Designing a minibinder for a cyanobacterial bAvd-like protein

How can a small helical protein grip a surface where positively charged arginines and lysines lie among aromatic rings and aliphatic side chains? Covering nonpolar groups is generally favorable, but taking water away from a charge has a cost. This is the problem posed by a site on a bAvd-like domain-containing protein from Cyanobacteriota.

The target sequence, which may be one domain of the protein, is: MEELPIIQKTYDLIKWYIPILTRLPKIHKFTLGDRMTNQLYDLLEGLLVARYRQEKLSVLEPLKSIIDILKYQTRILFEFNLIPIHRYEYAGKLINEIGVDLGGWIKQQSNYQKSVKN

The starting binder, 93 residues long, is: NNEFEEEALLFAVFMKVANLAIKNEAKLKAKVAEKKGLTSVSDISTALFEFAIAVEEKAMDIYEALIENGESAKEAYEKGLEYGEKKIEKYLQ

Structure prediction before any mutation:
Amino acid sequence: MEELPIIQKTYDLIKWYIPILTRLPKIHKFTLGDRMTNQLYDLLEGLLVARYRQEKLSVLEPLKSIIDILKYQTRILFEFNLIPIHRYEYAGKLINEIGVDLGGWIKQQSNYQKSVKN
Amino acid sequence: NNEFEEEALLFAVFMKVANLAIKNEAKLKAKVAEKKGLTSVSDISTALFEFAIAVEEKAMDIYEALIENGESAKEAYEKGLEYGEKKIEKYLQ
């Protein structure tokens, strides 16, 4: 499927992250696990909505906070020994790449808005 | 038989298999590079990660299936861990 790289990366993250989140011990599954799961789906949904919206910044900019929250939640998982280091490192790398792609998309849209308004 | 023990042992299978993959990281990197003809550090790391998560998740799937079929948590743990151990061992051969 030809898809925007940011969307493909987000889908790839969900594909391996969700199965681990749903298998956390219940003390963490229905708290941190559920929070992270919601954040991951909100991120993907926001990116998909932005694809079809003419005005994209209002959809894209809130996603920056989701990226930051996911980074922090991933660190919490690792520090609580809820994920091993190889998954922590890979999650951090992929979330960071998604953040870079999001920042680029936001910058592109900001430049477009300035050009059209002028 | 209780829900907390079942959760704890599922998580233990996951962590034990993950730690085995981490312990063998250098050997697994060398083997995956050889088997797949990879020369890029990034491609090798990705391939190793994909191998590790597949083994970890299958071990957990085995545990869960055995629990669902009525085996004790202890038996399911031993069989899930055995799968992970043998899969990594065979890959390195």

All structures here are computer models, and the effects on binding are predicted from them rather than measured. Each round mutates the running best, which is initially the starting binder.

Binder Glu3, in the first helix, lies against target Lys26 and forms a salt bridge with it. What does E3D do to the interaction? It is predicted to loosen it greatly. No reliable bound structure emerges, but the shorter aspartate may fail to reach the lysine from this position.

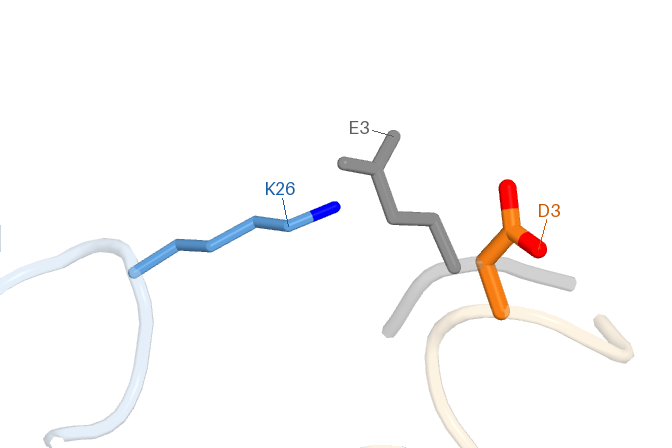
E3D beside target Lys26, with the old side chain in gray, the new one in orange and the target in blue. The close-ups each come from a single predicted structure, whose polar contacts are dashed; only those that persist from model to model count as bonds in the text.

Binder Phe14 rests on target Ile20, Pro84 and Arg87, while binder Asp61 pairs with target Arg23. Is F14D+D61Q an improvement over the running best? No, it is a large step backward in predicted binding, and the binder cannot be placed with confidence. Putting a charge on a nonpolar patch and neutralizing a salt bridge could both hurt, and this round cannot separate them.

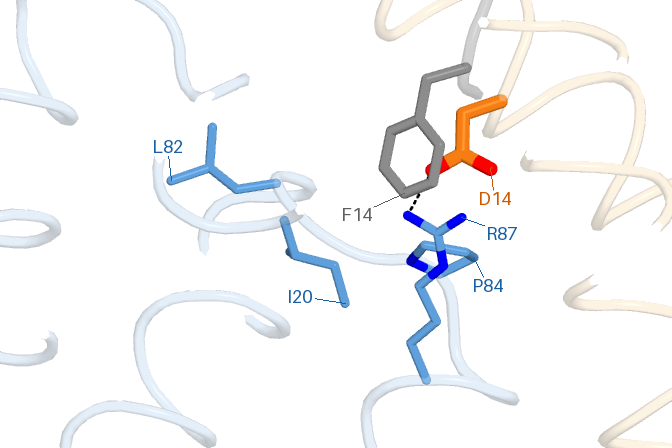
F14D with target Ile20, Leu82, Pro84 and Arg87.

Binder Leu20 makes no consistent contact with the target. Could L20I weaken the interaction? Yes, it is predicted to weaken it, and the bound arrangement becomes uncertain. Contacts do not explain this, though isoleucine, which branches close to the backbone, may sit less comfortably in the first helix.

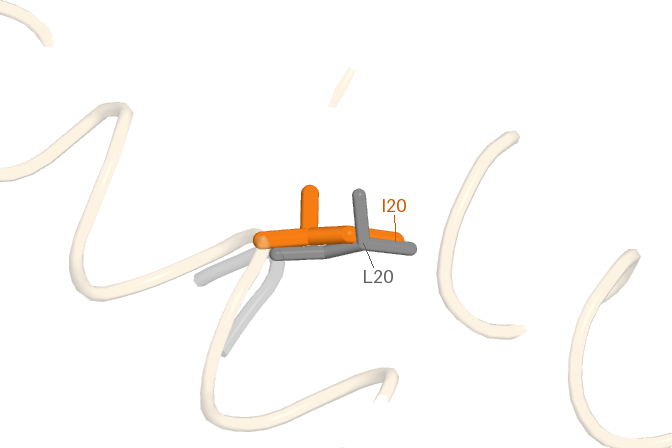
L20I, with no target residue near enough to be drawn.

Binder Met60, in the second helix, leans on target Arg23. How would you describe the impact of M60E on binding? Strongly negative, the prediction says, with no dependable complex to inspect. An acid beside arginine looks attractive, but methionine may supply nonpolar cover that glutamate cannot, in a stretch already crowded with acids.

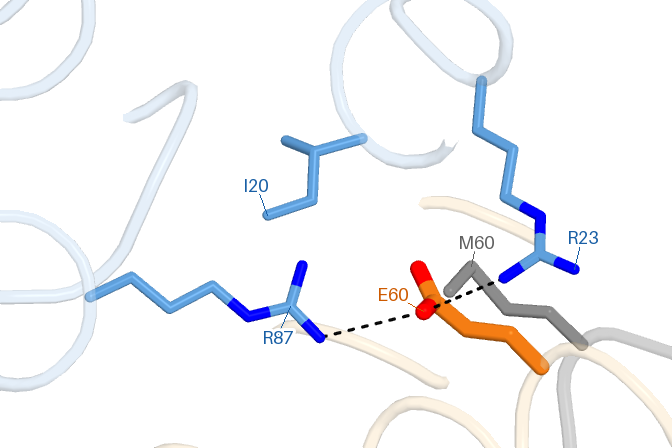
M60E with target Ile20, Arg23 and Arg87.

Binder Asp61 forms a salt bridge with target Arg23. Does D61A compromise binding? Yes, predicted binding is severely compromised. The modelling settles on no clear placement, and since this mutation stands alone, it suggests that the carboxylate at position 61 matters in its own right.

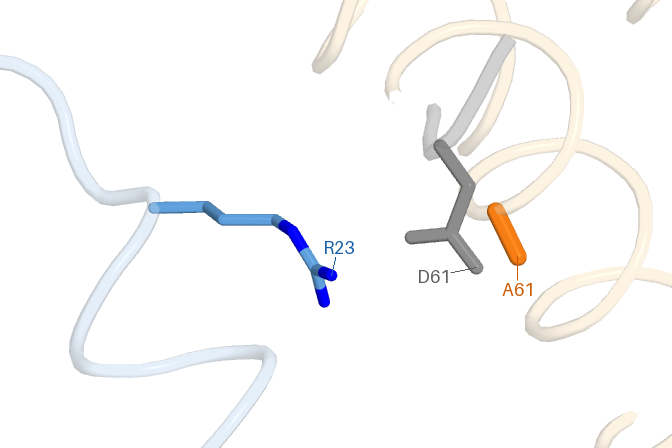
D61A beside target Arg23.

Binder Glu57 pairs with target Arg87. What does E57D do to the interaction? It tightens the modelled interaction, and this variant becomes the running best. Asp57 keeps the salt bridge, and binder Met60 now also reaches target Ile20. The shorter acid may let the helix settle closer while giving up less flexibility on binding.

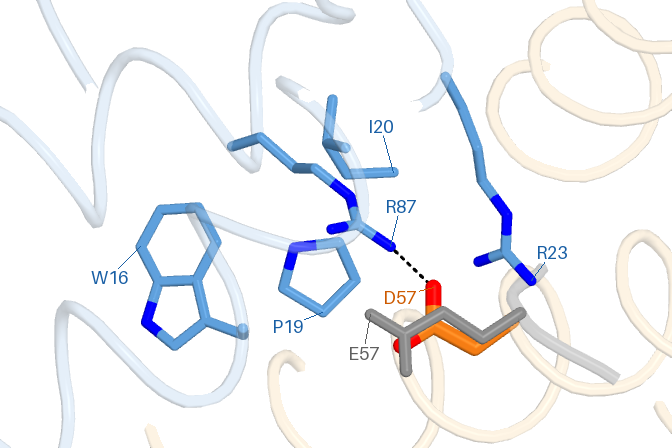
E57D with target Trp16, Pro19, Ile20, Arg23 and Arg87.

Binder Leu10 lies against target Arg23, and binder Phe14 covers the patch around target Pro84. Is L10E+F14V an improvement over the running best? No, computed binding falls far behind, and the complex is too uncertain to read. Both mutations remove nonpolar surface from the first helix, so either or both could be responsible.

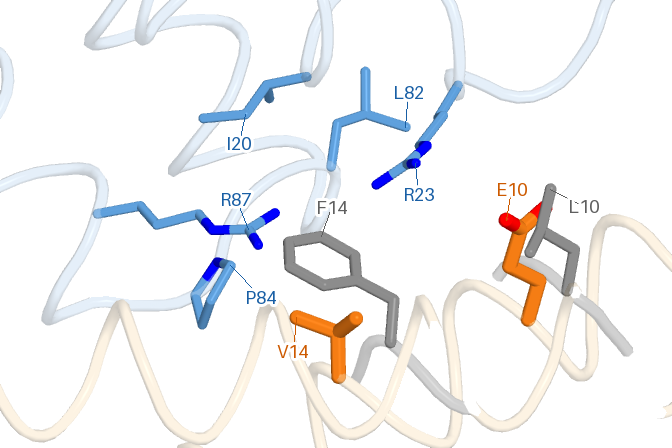
L10E+F14V with target Ile20, Arg23, Leu82, Pro84 and Arg87.

Binder Phe49 touches target Trp16, His86, Arg87 and Tyr90, and binder Asp57 pairs with that same arginine. Could F49L+D57Y weaken the interaction? Yes, it is expected to weaken it greatly, and no trustworthy structure results. Trading a salt bridge for a bulky ring is a plausible cause, but the leucine's share is unknown.

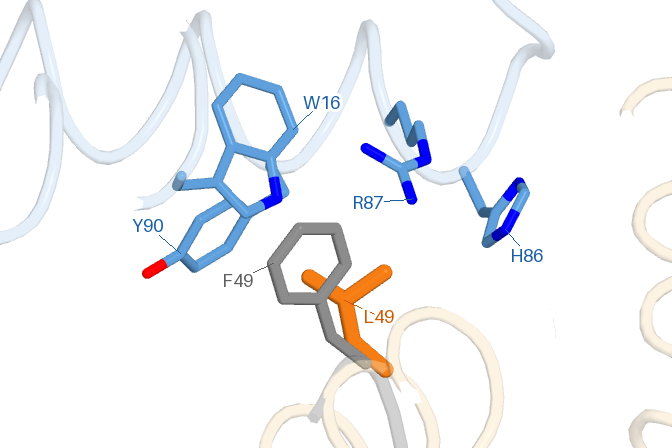
F49L with target Trp16, His86, Arg87 and Tyr90.

The running best still has Phe49 against that largely aromatic group of target residues. What is the impact of F49D alone? Sharply negative for predicted binding, with the binder's position left unresolved. A carboxylate here probably loses water without gaining a well-placed partner.

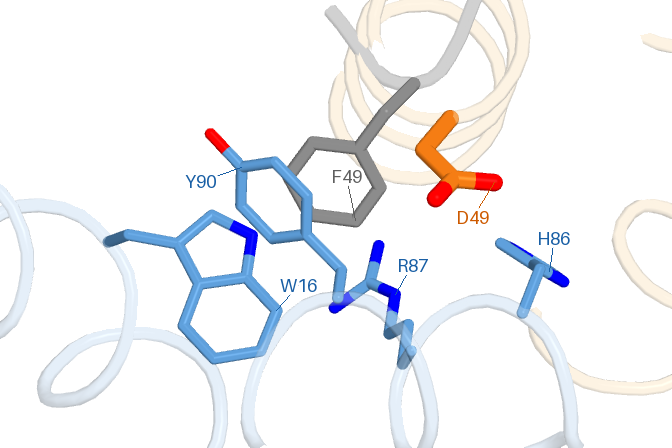
F49D with target Trp16, His86, Arg87 and Tyr90.

Binder Phe4 has no lasting target contact, while binder Ile53 sits against target Trp16 and Arg87. Does F4D+I53M compromise binding? It does not; it strengthens predicted binding, and both mutations join E57D in the running best.

Asp4 forms a salt bridge with target Lys26, while binder Glu3 gives up its own. Met53 keeps the isoleucine's partners, reaches target Tyr90 and adds a backbone hydrogen bond with target Arg87. Binder Ala52 and Glu56 now press against target His86, and binder Phe49 meets target Glu89, although binder Phe14 leaves target Ile20 and binder Met15 leaves target Pro84. The new charge pair and the flexible methionine may both help, but neither is tested alone.

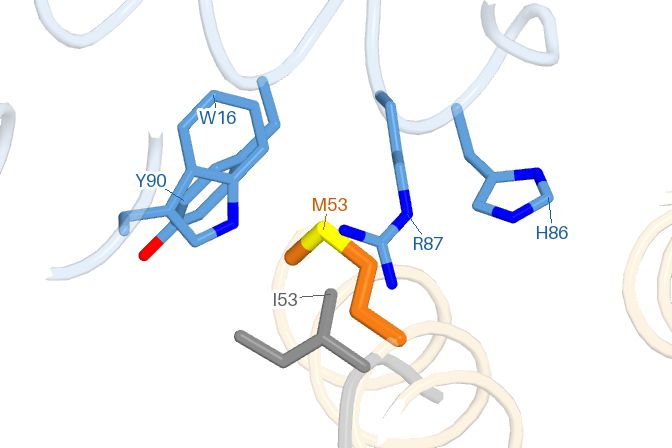
I53M with target Trp16, His86, Arg87 and Tyr90.

Binder Phe14 now rests on target Pro84 and Arg87. What does F14Y do to the interaction? It loosens the computed interaction considerably. Tyrosine keeps both contacts, but binder Leu10 parts from target Arg23. Perhaps the added hydroxyl is hard to accommodate and nudges the first helix aside.

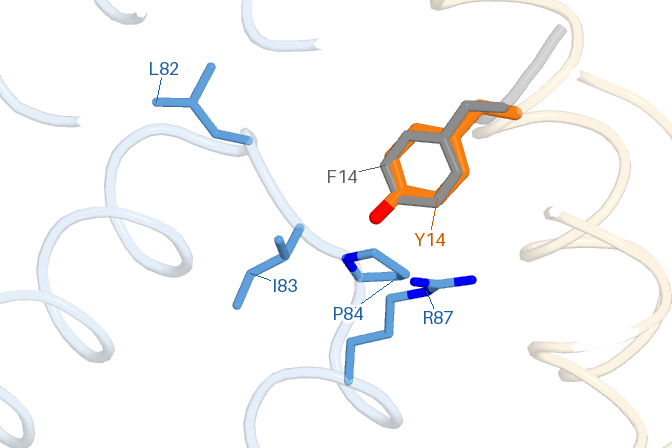
F14Y with target Leu82, Ile83, Pro84 and Arg87.

Binder Glu64 forms a salt bridge with target Arg23. Is E64H an improvement over the running best? No, it is predicted to bind far less well, and it yields no convincing complex. Histidine lacks the negative charge and probably cannot stand in as the arginine's partner.

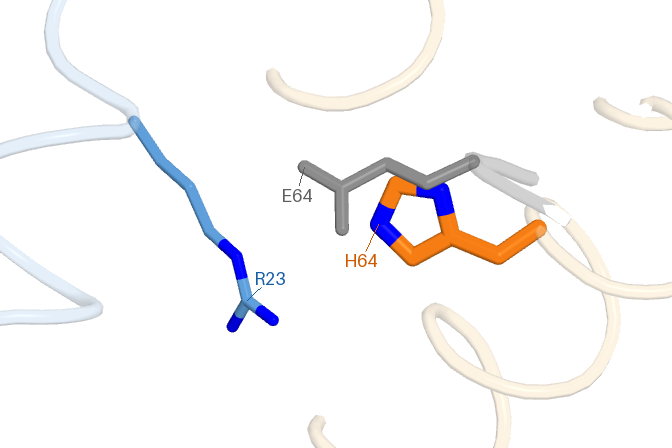
E64H beside target Arg23.

Binder Asp57 remains paired with target Arg87. Could D57Q weaken the interaction? Yes, the predicted loss is large, and the binding geometry is left in doubt. Both acids tried here make the salt bridge, so the neutral amide's result points to a need for charge.

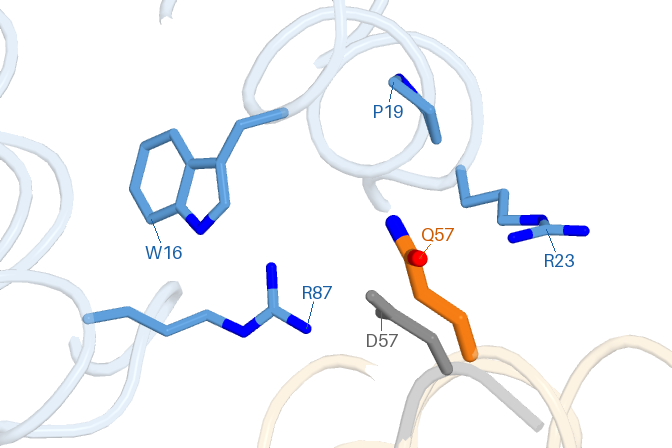
D57Q with target Trp16, Pro19, Arg23 and Arg87.

Binder Glu56 lies against target His86, hydrogen bonds to it, and pairs with target Arg87. How would you describe the impact of E56Q? Heavily negative for computed binding, with no secure placement on the target. Glutamine has a similar size and can still hydrogen bond, which again implicates the missing charge.

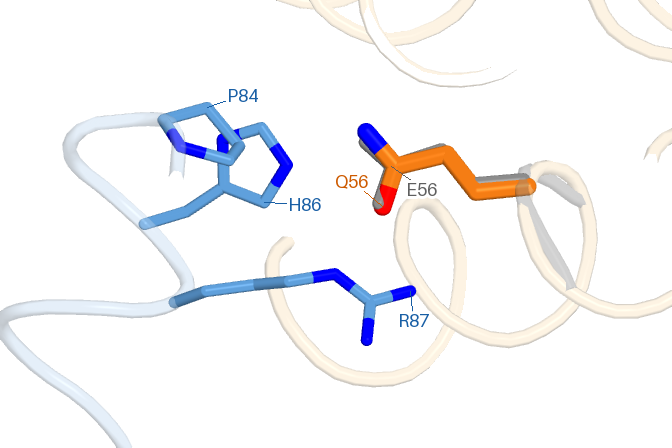
E56Q, laid onto the earlier design's pose, with target Pro84, His86 and Arg87.

Binder Glu64 is still paired with target Arg23. Does E64D compromise binding? Yes, predicted binding is weaker. The salt bridge survives, so the contacts alone give no explanation, though the shorter side chain may meet the arginine at a poorer distance or angle.

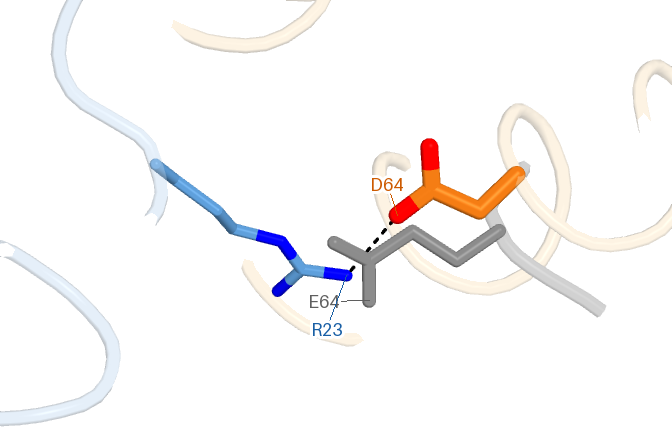
E64D beside target Arg23.

Binder Phe49 now lies against target His86, Glu89 and Tyr90. What does F49A do to the interaction? It is predicted to tighten it, and the mutation is carried into the running best. Ala49 only grazes target His86, so its own contacts do not explain the gain. With binder Met53 covering target Trp16 and Tyr90, the ring may be dispensable or even crowded. Alanine favors a helix and removes that bulk without adding aspartate's charge.

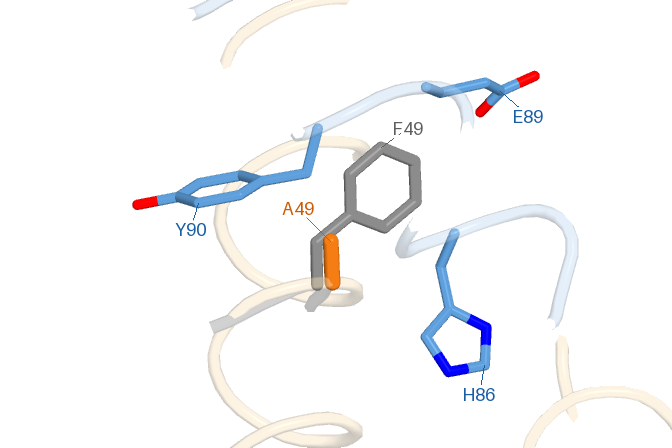
F49A with target His86, Glu89 and Tyr90.

Binder Glu7 rests against target Lys26. Is E7D an improvement over the running best? No, predicted binding is on par, and Glu7 stays. Aspartate scarcely brushes the lysine, which suggests that this contact contributes little in a design where binder Asp4 supplies the salt bridge.

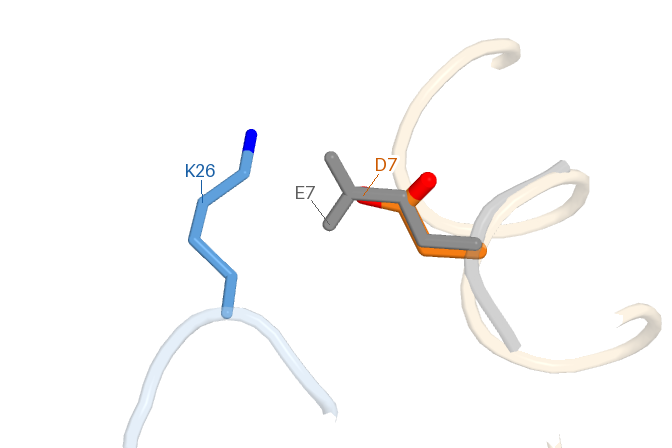
E7D beside target Lys26.

The best design overall carries F4D+F49A+I53M+E57D. Its interface is modelled with confidence, and it is predicted to bind far better than the starting binder. Its sequence is: NNEDEEEALLFAVFMKVANLAIKNEAKLKAKVAEKKGLTSVSDISTALAEFAMAVEDKAMDIYEALIENGESAKEAYEKGLEYGEKKIEKYLQ

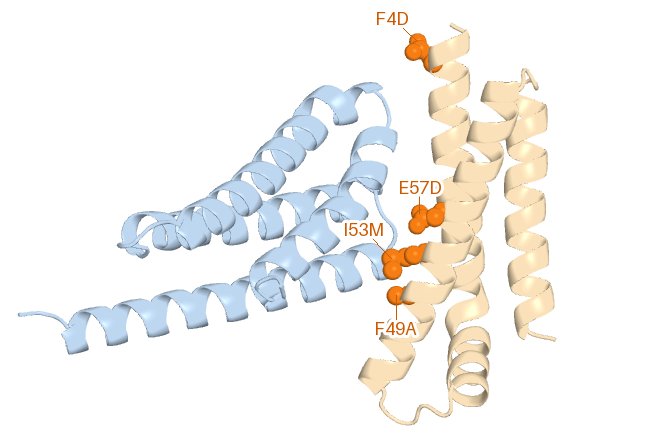
The whole final complex, with the target in pale blue, the binder in pale orange and the side chains that differ from the start as orange spheres.

What, then, does this target want from a binder? The predictions favor acids along the second helix, with Glu56 and Asp57 facing target Arg87, and Asp61 and Glu64 facing target Arg23. Length matters along with charge, since aspartate is preferred at binder position 57 and glutamate at 64. They also favor an acid within reach of target Lys26, a role that binder Asp4 fills in the final design.

Between these charge pairs, the predictions favor nonpolar side chains. Binder Leu10 and Met60 flank target Arg23, binder Phe14 covers target Pro84 and Arg87, and binder Met53 spans target Trp16, Arg87 and Tyr90. With that methionine present, a small, uncharged alanine suits binder position 49.

The predictions argue against neutralizing the acids that face the arginines, putting new acids in place of nonpolar contacts, or adding even a hydroxyl to binder Phe14. A positive charge nearby on the target is not enough reason to make a binder residue negative.